The target is the ribosome maturation factor RimM from an unclassified Spiroplasma.

Target sequence: MQYLEIAKIINTHGLLGEVKVLCNYYGQNFTKWKSNQIVYLKNNDDYQALTISKVRQHKNFLLVTFATYNKIDSVLFMKNKSLVIIDEENLSDPNFLFQNLIGYQAINNADKEVLGEIVALIDNNHTGLWQVQNQAGKTFYVPNNQFFITKVDQTKKIAYLNLISGMFNYE

Starting binder: SEEKEEREIEITMAAVAILERAGHAFDFDEVVEFFRLVFDSDEEFREFVRKVRRILKIFREEDIEPTYENVKRYLRQ

All structures and binding outcomes described here were computed, and none was measured.

## Design 1: position 22

The starting binder served as the first reference, and the first mutation put valine in place of Ala22, a helix 1 residue resting against the target's Ile164. Predicted affinity fell, and the mutation was dropped. The complex could no longer be modelled reliably, so the reason is a guess: a branched side chain may be too bulky here, and valine also suits a helix less well than alanine.

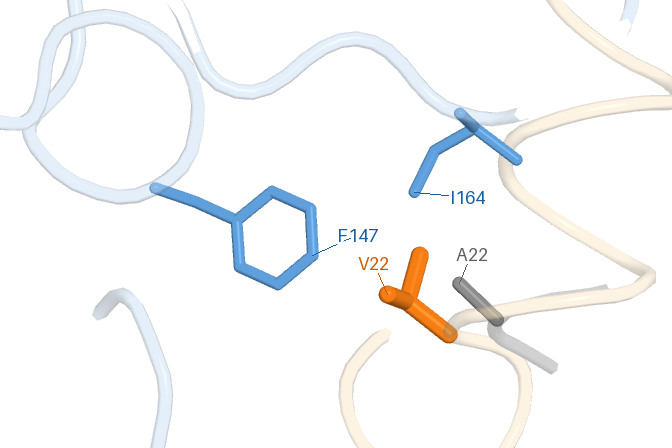
Valine (orange) in place of Ala22 (gray), laid onto the earlier pose, with the target's Phe147 and Ile164 in blue. The close-ups each come from a single predicted structure, whose polar contacts are dashed; only those that persist from model to model count as bonds in the text.

## Design 2: position 35

In helix 2, tyrosine went in place of Phe35, which only grazed the target's Leu129. This was predicted to boost binding, and the design became the reference. Tyr35 sat firmly against Leu129, suggesting that the slightly longer side chain filled the space better. Elsewhere, the binder's Glu10 gained a salt bridge to the target's Lys138, while its Met13 lost contact with Gly166.

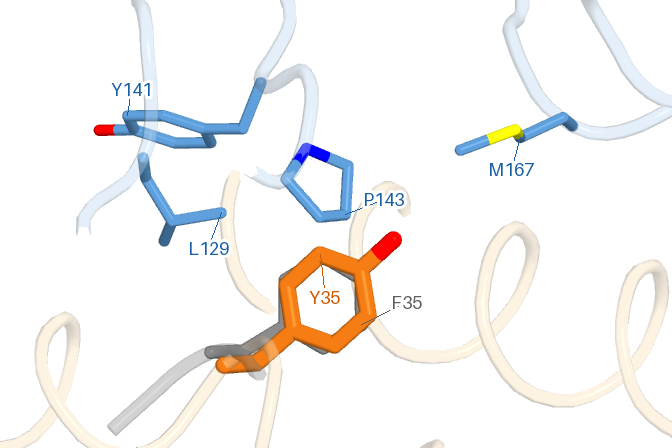
Tyrosine in place of Phe35, with the target's Leu129, Tyr141, Pro143 and Met167.

## Design 3: position 30

The binder's Glu30, in helix 2, lay against the target's Ile10. With serine in place of Glu30, predicted affinity was essentially unchanged, and the reference stood. Ser30 hydrogen-bonded to the target's Asn60, while the binder's Ala25 came away from Phe147. The new polar contact may simply have offset the lost packing.

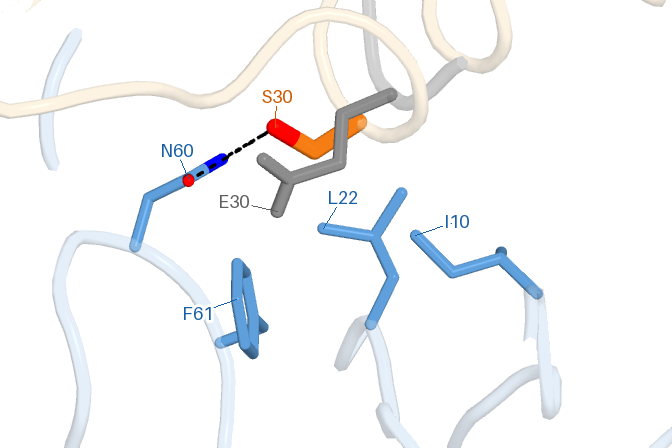
Serine in place of Glu30, with the target's Ile10, Leu22, Asn60 and Phe61.

## Design 4: position 37

Next came glycine in place of Leu37, whose side chain leaned from helix 2 onto the target's Ile122, Asp123 and Asn124. Predicted affinity rose sharply, making this the new reference.

Gly37 made only light contact with Ile122, Asn124 and His126. The binder gained hydrogen bonds from the Ala25 backbone to the target's Asn60 and from Asp29 to Asn11, though the Glu10 salt bridge disappeared. Leucine had probably been crowding a largely polar target loop, and removing it may have let the helix settle better.

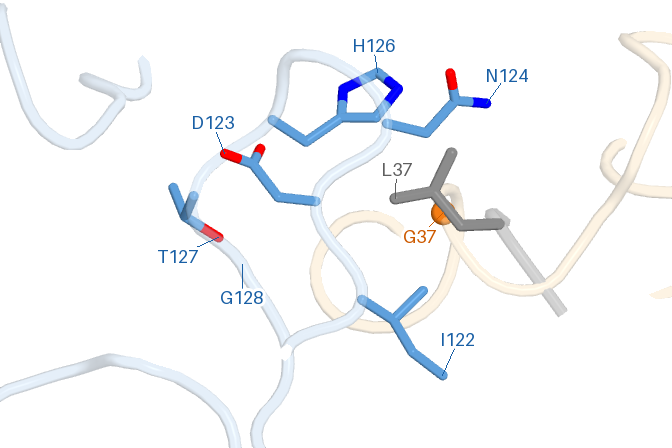
Glycine in place of Leu37, with the target's Ile122, Asp123, Asn124, His126, Thr127 and Gly128.

## Design 5: position 24

This design carried glutamine in place of His24, a helix 1 residue that just brushed the target's Lys59. It was level with the reference by the score and was not kept. Gln24 brushed Lys59 in the same way, and the binder's Asp29 lost its hydrogen bond to Asn11. The position seemed too peripheral for an exchange of polar residues to matter.

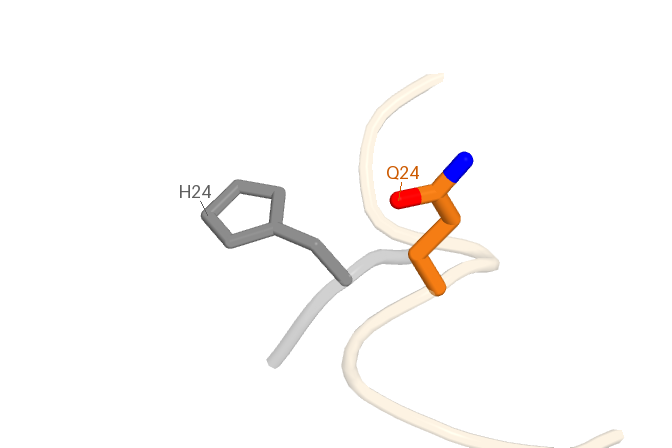
Glutamine in place of His24, with no target residue near enough to be drawn.

## Design 6: position 26

In the loop after helix 1, Phe26 nestled against the target's Asn60, Phe147 and Phe148. Glutamine in place of Phe26 was predicted to diminish binding greatly, so phenylalanine stayed.

Gln26 merely skimmed Asn60, Phe61 and Phe147. The binder's Ile11 also lost the target's Tyr141, and its Arg21 lost both Ile164 and a hydrogen bond to Ser165. New contacts from Glu33 to Lys8 and from Tyr35 to Pro143 did not compensate. A flexible amide is presumably a poor substitute for a ring on this aromatic patch.

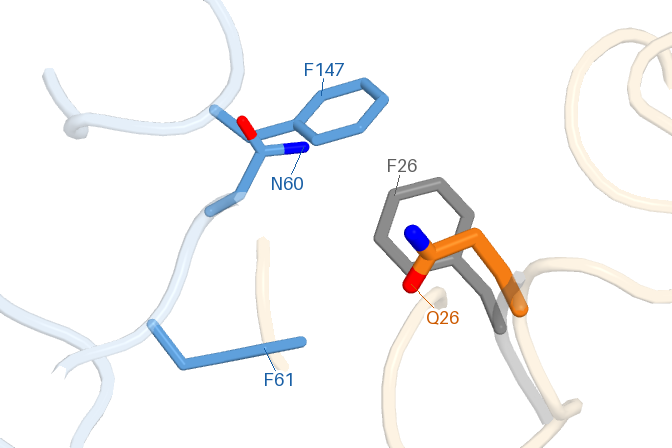
Glutamine in place of Phe26, with the old binder laid onto the new pose beside the target's Asn60, Phe61 and Phe147.

## Design 7: position 10

The binder's Glu10, in helix 1, was now only loosely in touch with the target's Lys138, Thr139 and Met167. Leucine in place of Glu10 proved superior by the score and was carried forward.

Leu10 tucked against the target's Tyr141 and Tyr170, whose rings likely favored a hydrocarbon neighbor over a carboxylate. The target's C-terminal tail also became more engaged: the binder's Glu6 hydrogen-bonded to Tyr170, Thr67 met Glu171, and Tyr68 formed a backbone-to-backbone hydrogen bond with Asn169. In exchange, the hydrogen bonds from Ala25 and Asp29 went, as did Arg21's contact with Ser165.

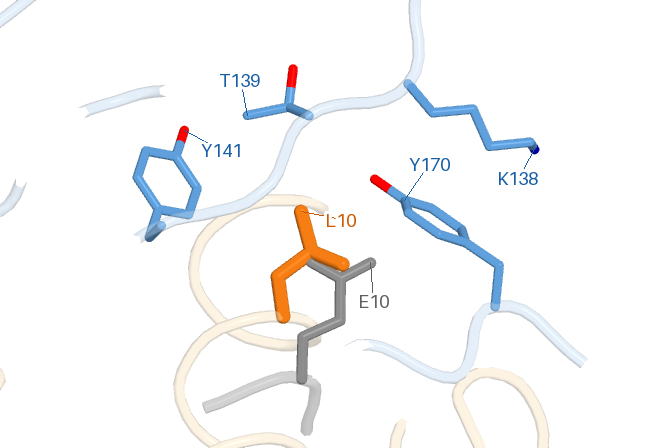
Leucine in place of Glu10, with the target's Lys138, Thr139, Tyr141 and Tyr170.

## Design 8: position 67

Isoleucine was tried in place of Thr67, which sat in the loop before helix 4, against the target's Glu171. Predicted affinity fell steeply, and threonine was retained. No trustworthy arrangement of the two chains emerged. A threonine just before a helix often caps it with its hydroxyl, so isoleucine may have unsettled the binder itself, besides being a poor neighbor for an acidic residue.

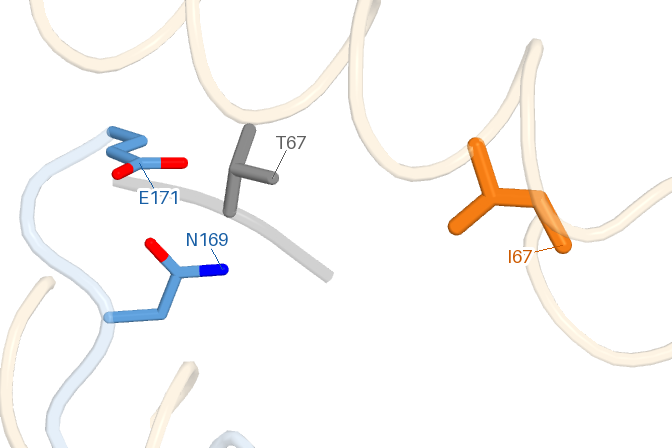
Isoleucine in place of Thr67, laid onto the earlier pose beside the target's Asn169 and Glu171.

## Design 9: position 30

Here the mutation was alanine in place of Glu30, which still rested on the target's Ile10. The design was far inferior by the score and was set aside. Ala30 kept no consistent contact with the target, and the binder's Glu6 lost its hydrogen bond to Tyr170. Since serine had been tolerated in an earlier reference, the missing feature may have been a polar group more than length or charge.

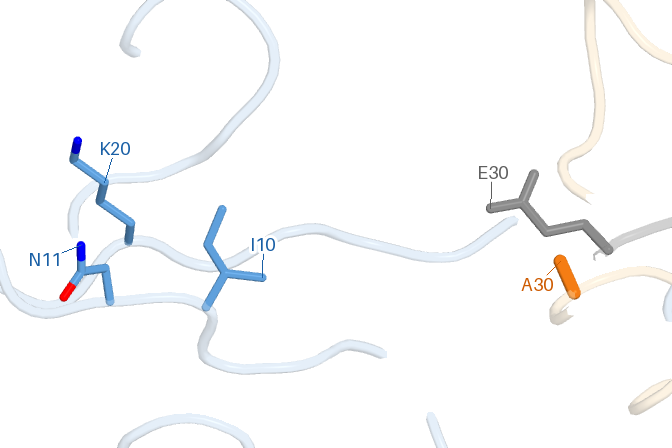
Alanine in place of Glu30, with the target's Ile10, Asn11 and Lys20.

## Design 10: position 39

Just beyond helix 2, the binder's Phe39 had only a glancing contact with the target's Asn124. Serine in place of Phe39 was predicted to diminish binding severely, and the reference was unchanged. The docking became uncertain, which so slight a contact cannot explain. Perhaps the ring belonged to the binder's own core and held helix 2 in position.

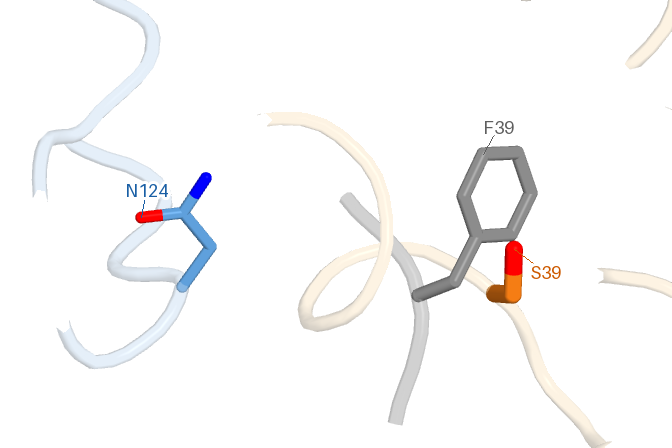
Serine in place of Phe39, with the target's Asn124.

## Design 11: position 21

Lysine was introduced in place of Arg21, which reached from helix 1 across the target's Ile164. Predicted affinity fell a long way, and arginine remained. Lys21 still touched Ile164, but the binder sat differently on the target. Positive charge alone was apparently insufficient, and arginine's longer reach and flat guanidinium group may have helped fix the orientation.

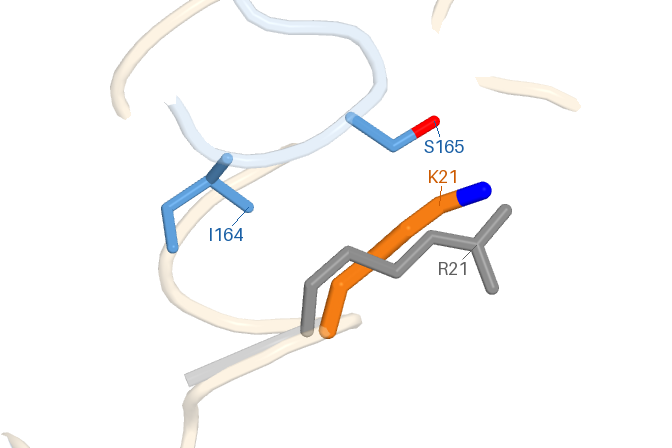
Lysine in place of Arg21, with the old binder laid onto the new pose beside the target's Ile164 and Ser165.

## Design 12: position 33

In helix 2, Glu33 lay along the target's Lys8 and formed a salt bridge with it. With leucine in place of Glu33, predicted affinity rose, and this design took over as the reference. Leu33 only skirted Lys8 and Ile10 of the target, so the contacts do not account for the gain. An exposed salt bridge can be worth little, and leucine may have stabilized the helix.

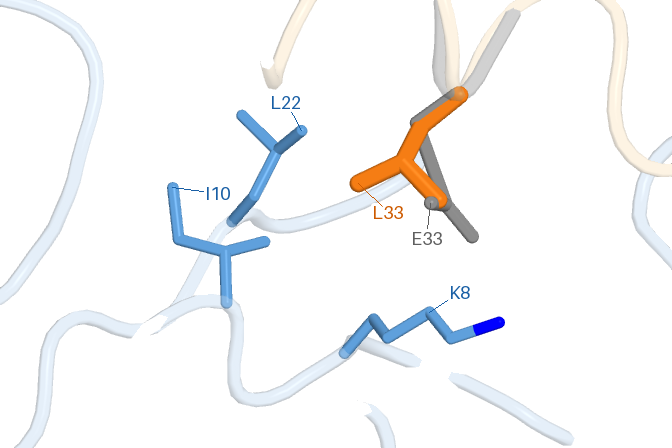
Leucine in place of Glu33, with the old binder laid onto the new pose beside the target's Lys8, Ile10 and Leu22.

## Design 13: position 30

In this reference, the binder's Glu30 had no persistent partner on the target. Leucine in place of Glu30 was predicted to diminish binding markedly and was discarded. The binder's placement became unreliable, leaving no contacts to interpret. Both nonpolar replacements, small and large, had now fared badly where serine had not, which pointed to a need for polarity, although each was tested in a different reference.

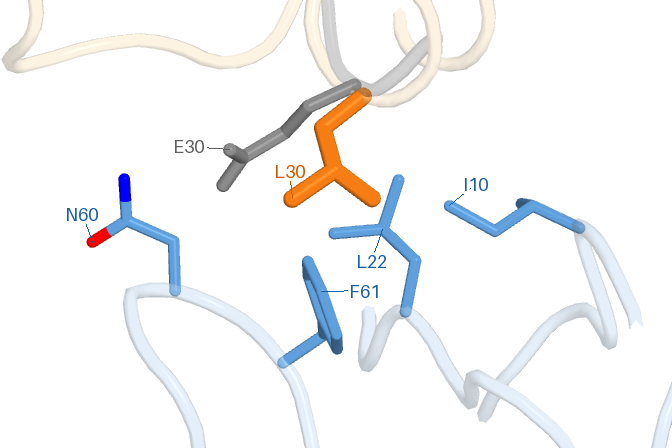
Leucine in place of Glu30, laid onto the earlier pose beside the target's Ile10, Leu22, Asn60 and Phe61.

## Design 14: position 6

Early in helix 1, arginine went in place of Glu6, the hydrogen-bonding partner of the target's Tyr170. The result was inferior by the score, so glutamate stayed.

Arg6 made only a faint contact with Thr139. The binder's Leu10 lost that same target residue, and Thr67 lost Asn169 and Glu171, although Arg21 regained Ser165. Arginine cannot accept a hydrogen bond as glutamate does, and its arrival probably loosened the hold on the target's tail.

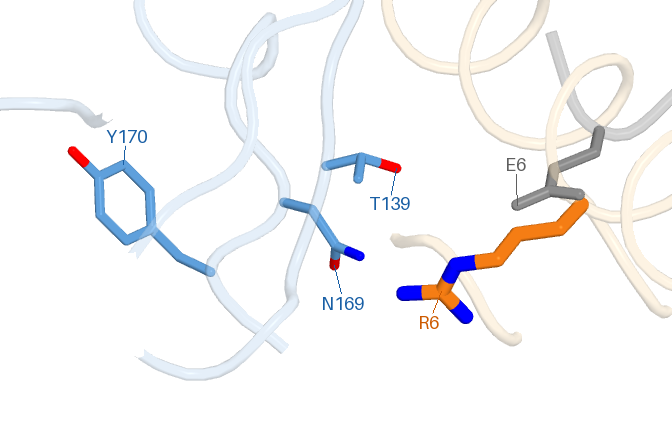
Arginine in place of Glu6, with the target's Thr139, Asn169 and Tyr170.

## Design 15: position 67

This design had proline in place of Thr67, the loop residue touching the target's Asn169 and Glu171. Predicted affinity fell heavily, and the mutation was rejected. As with isoleucine, no dependable complex could be modelled. Both replacements lack a hydroxyl, consistent with the proposed capping role, and proline may also have strained the loop.

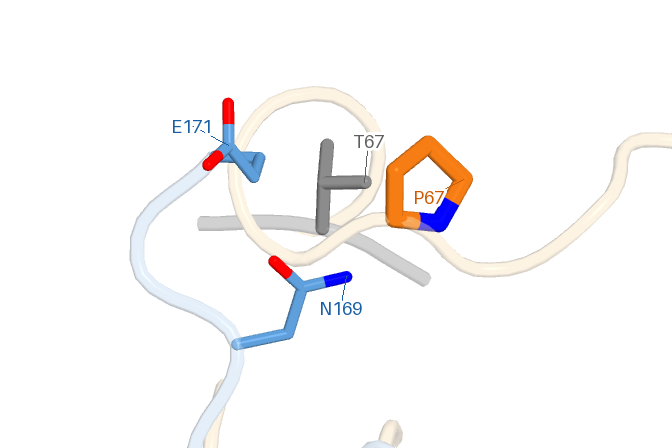
Proline in place of Thr67, laid onto the earlier pose beside the target's Asn169 and Glu171.

## What the target wants

The best binder was design 12, which combined Leu10, Leu33, Tyr35 and Gly37. It was far superior to the start by the score, and its interface was modelled with confidence.

Final sequence: SEEKEEREILITMAAVAILERAGHAFDFDEVVLFYRGVFDSDEEFREFVRKVRRILKIFREEDIEPTYENVKRYLRQ

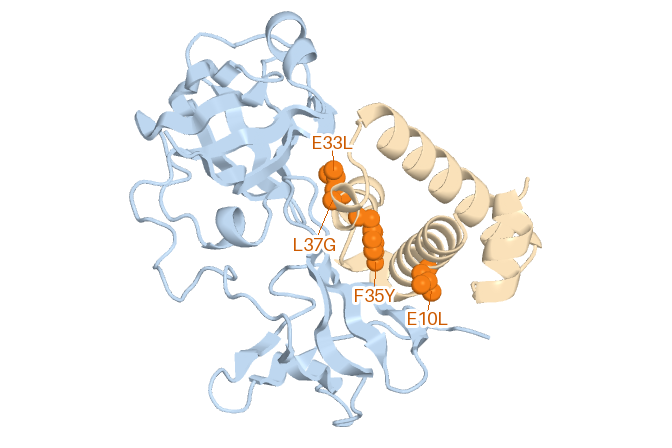
The final complex, with the target pale blue, the binder pale orange and side chains that differ from the start as orange spheres.

The predictions favored a mostly hydrophobic face with particular polar residues around it. On the binder's helix 1, Leu10 and Ile11 covered the target's Tyr141, Ala14 and Ile18 met Met167, and Arg21 and the small Ala22 lay against Ile164. Aromatic binder residues carried much of the rest, with Phe26 on Phe147, Phe34 on Pro143 and Phe148, and Tyr35 on Leu129 and Pro143. Of these, positions 11, 14, 18 and 34 were never varied.

Glycine was strongly preferred to leucine at binder position 37, where the final backbone, along with that of Val38, hydrogen-bonded to the target's Asn124. The target's tail, Asn169 to Glu171, was held by the binder's Glu6, Thr67, Tyr68 and Glu69. Leucine suited position 33 better than a salt-bridging glutamate, while position 24 accepted either histidine or glutamine.

The predictions argued against added bulk at 22, a nonpolar residue at 30, lysine at 21, a charge reversal at 6, and losing the hydroxyl at 67. They also favored keeping the rings of Phe26 and Phe39, even though the latter hardly met the target.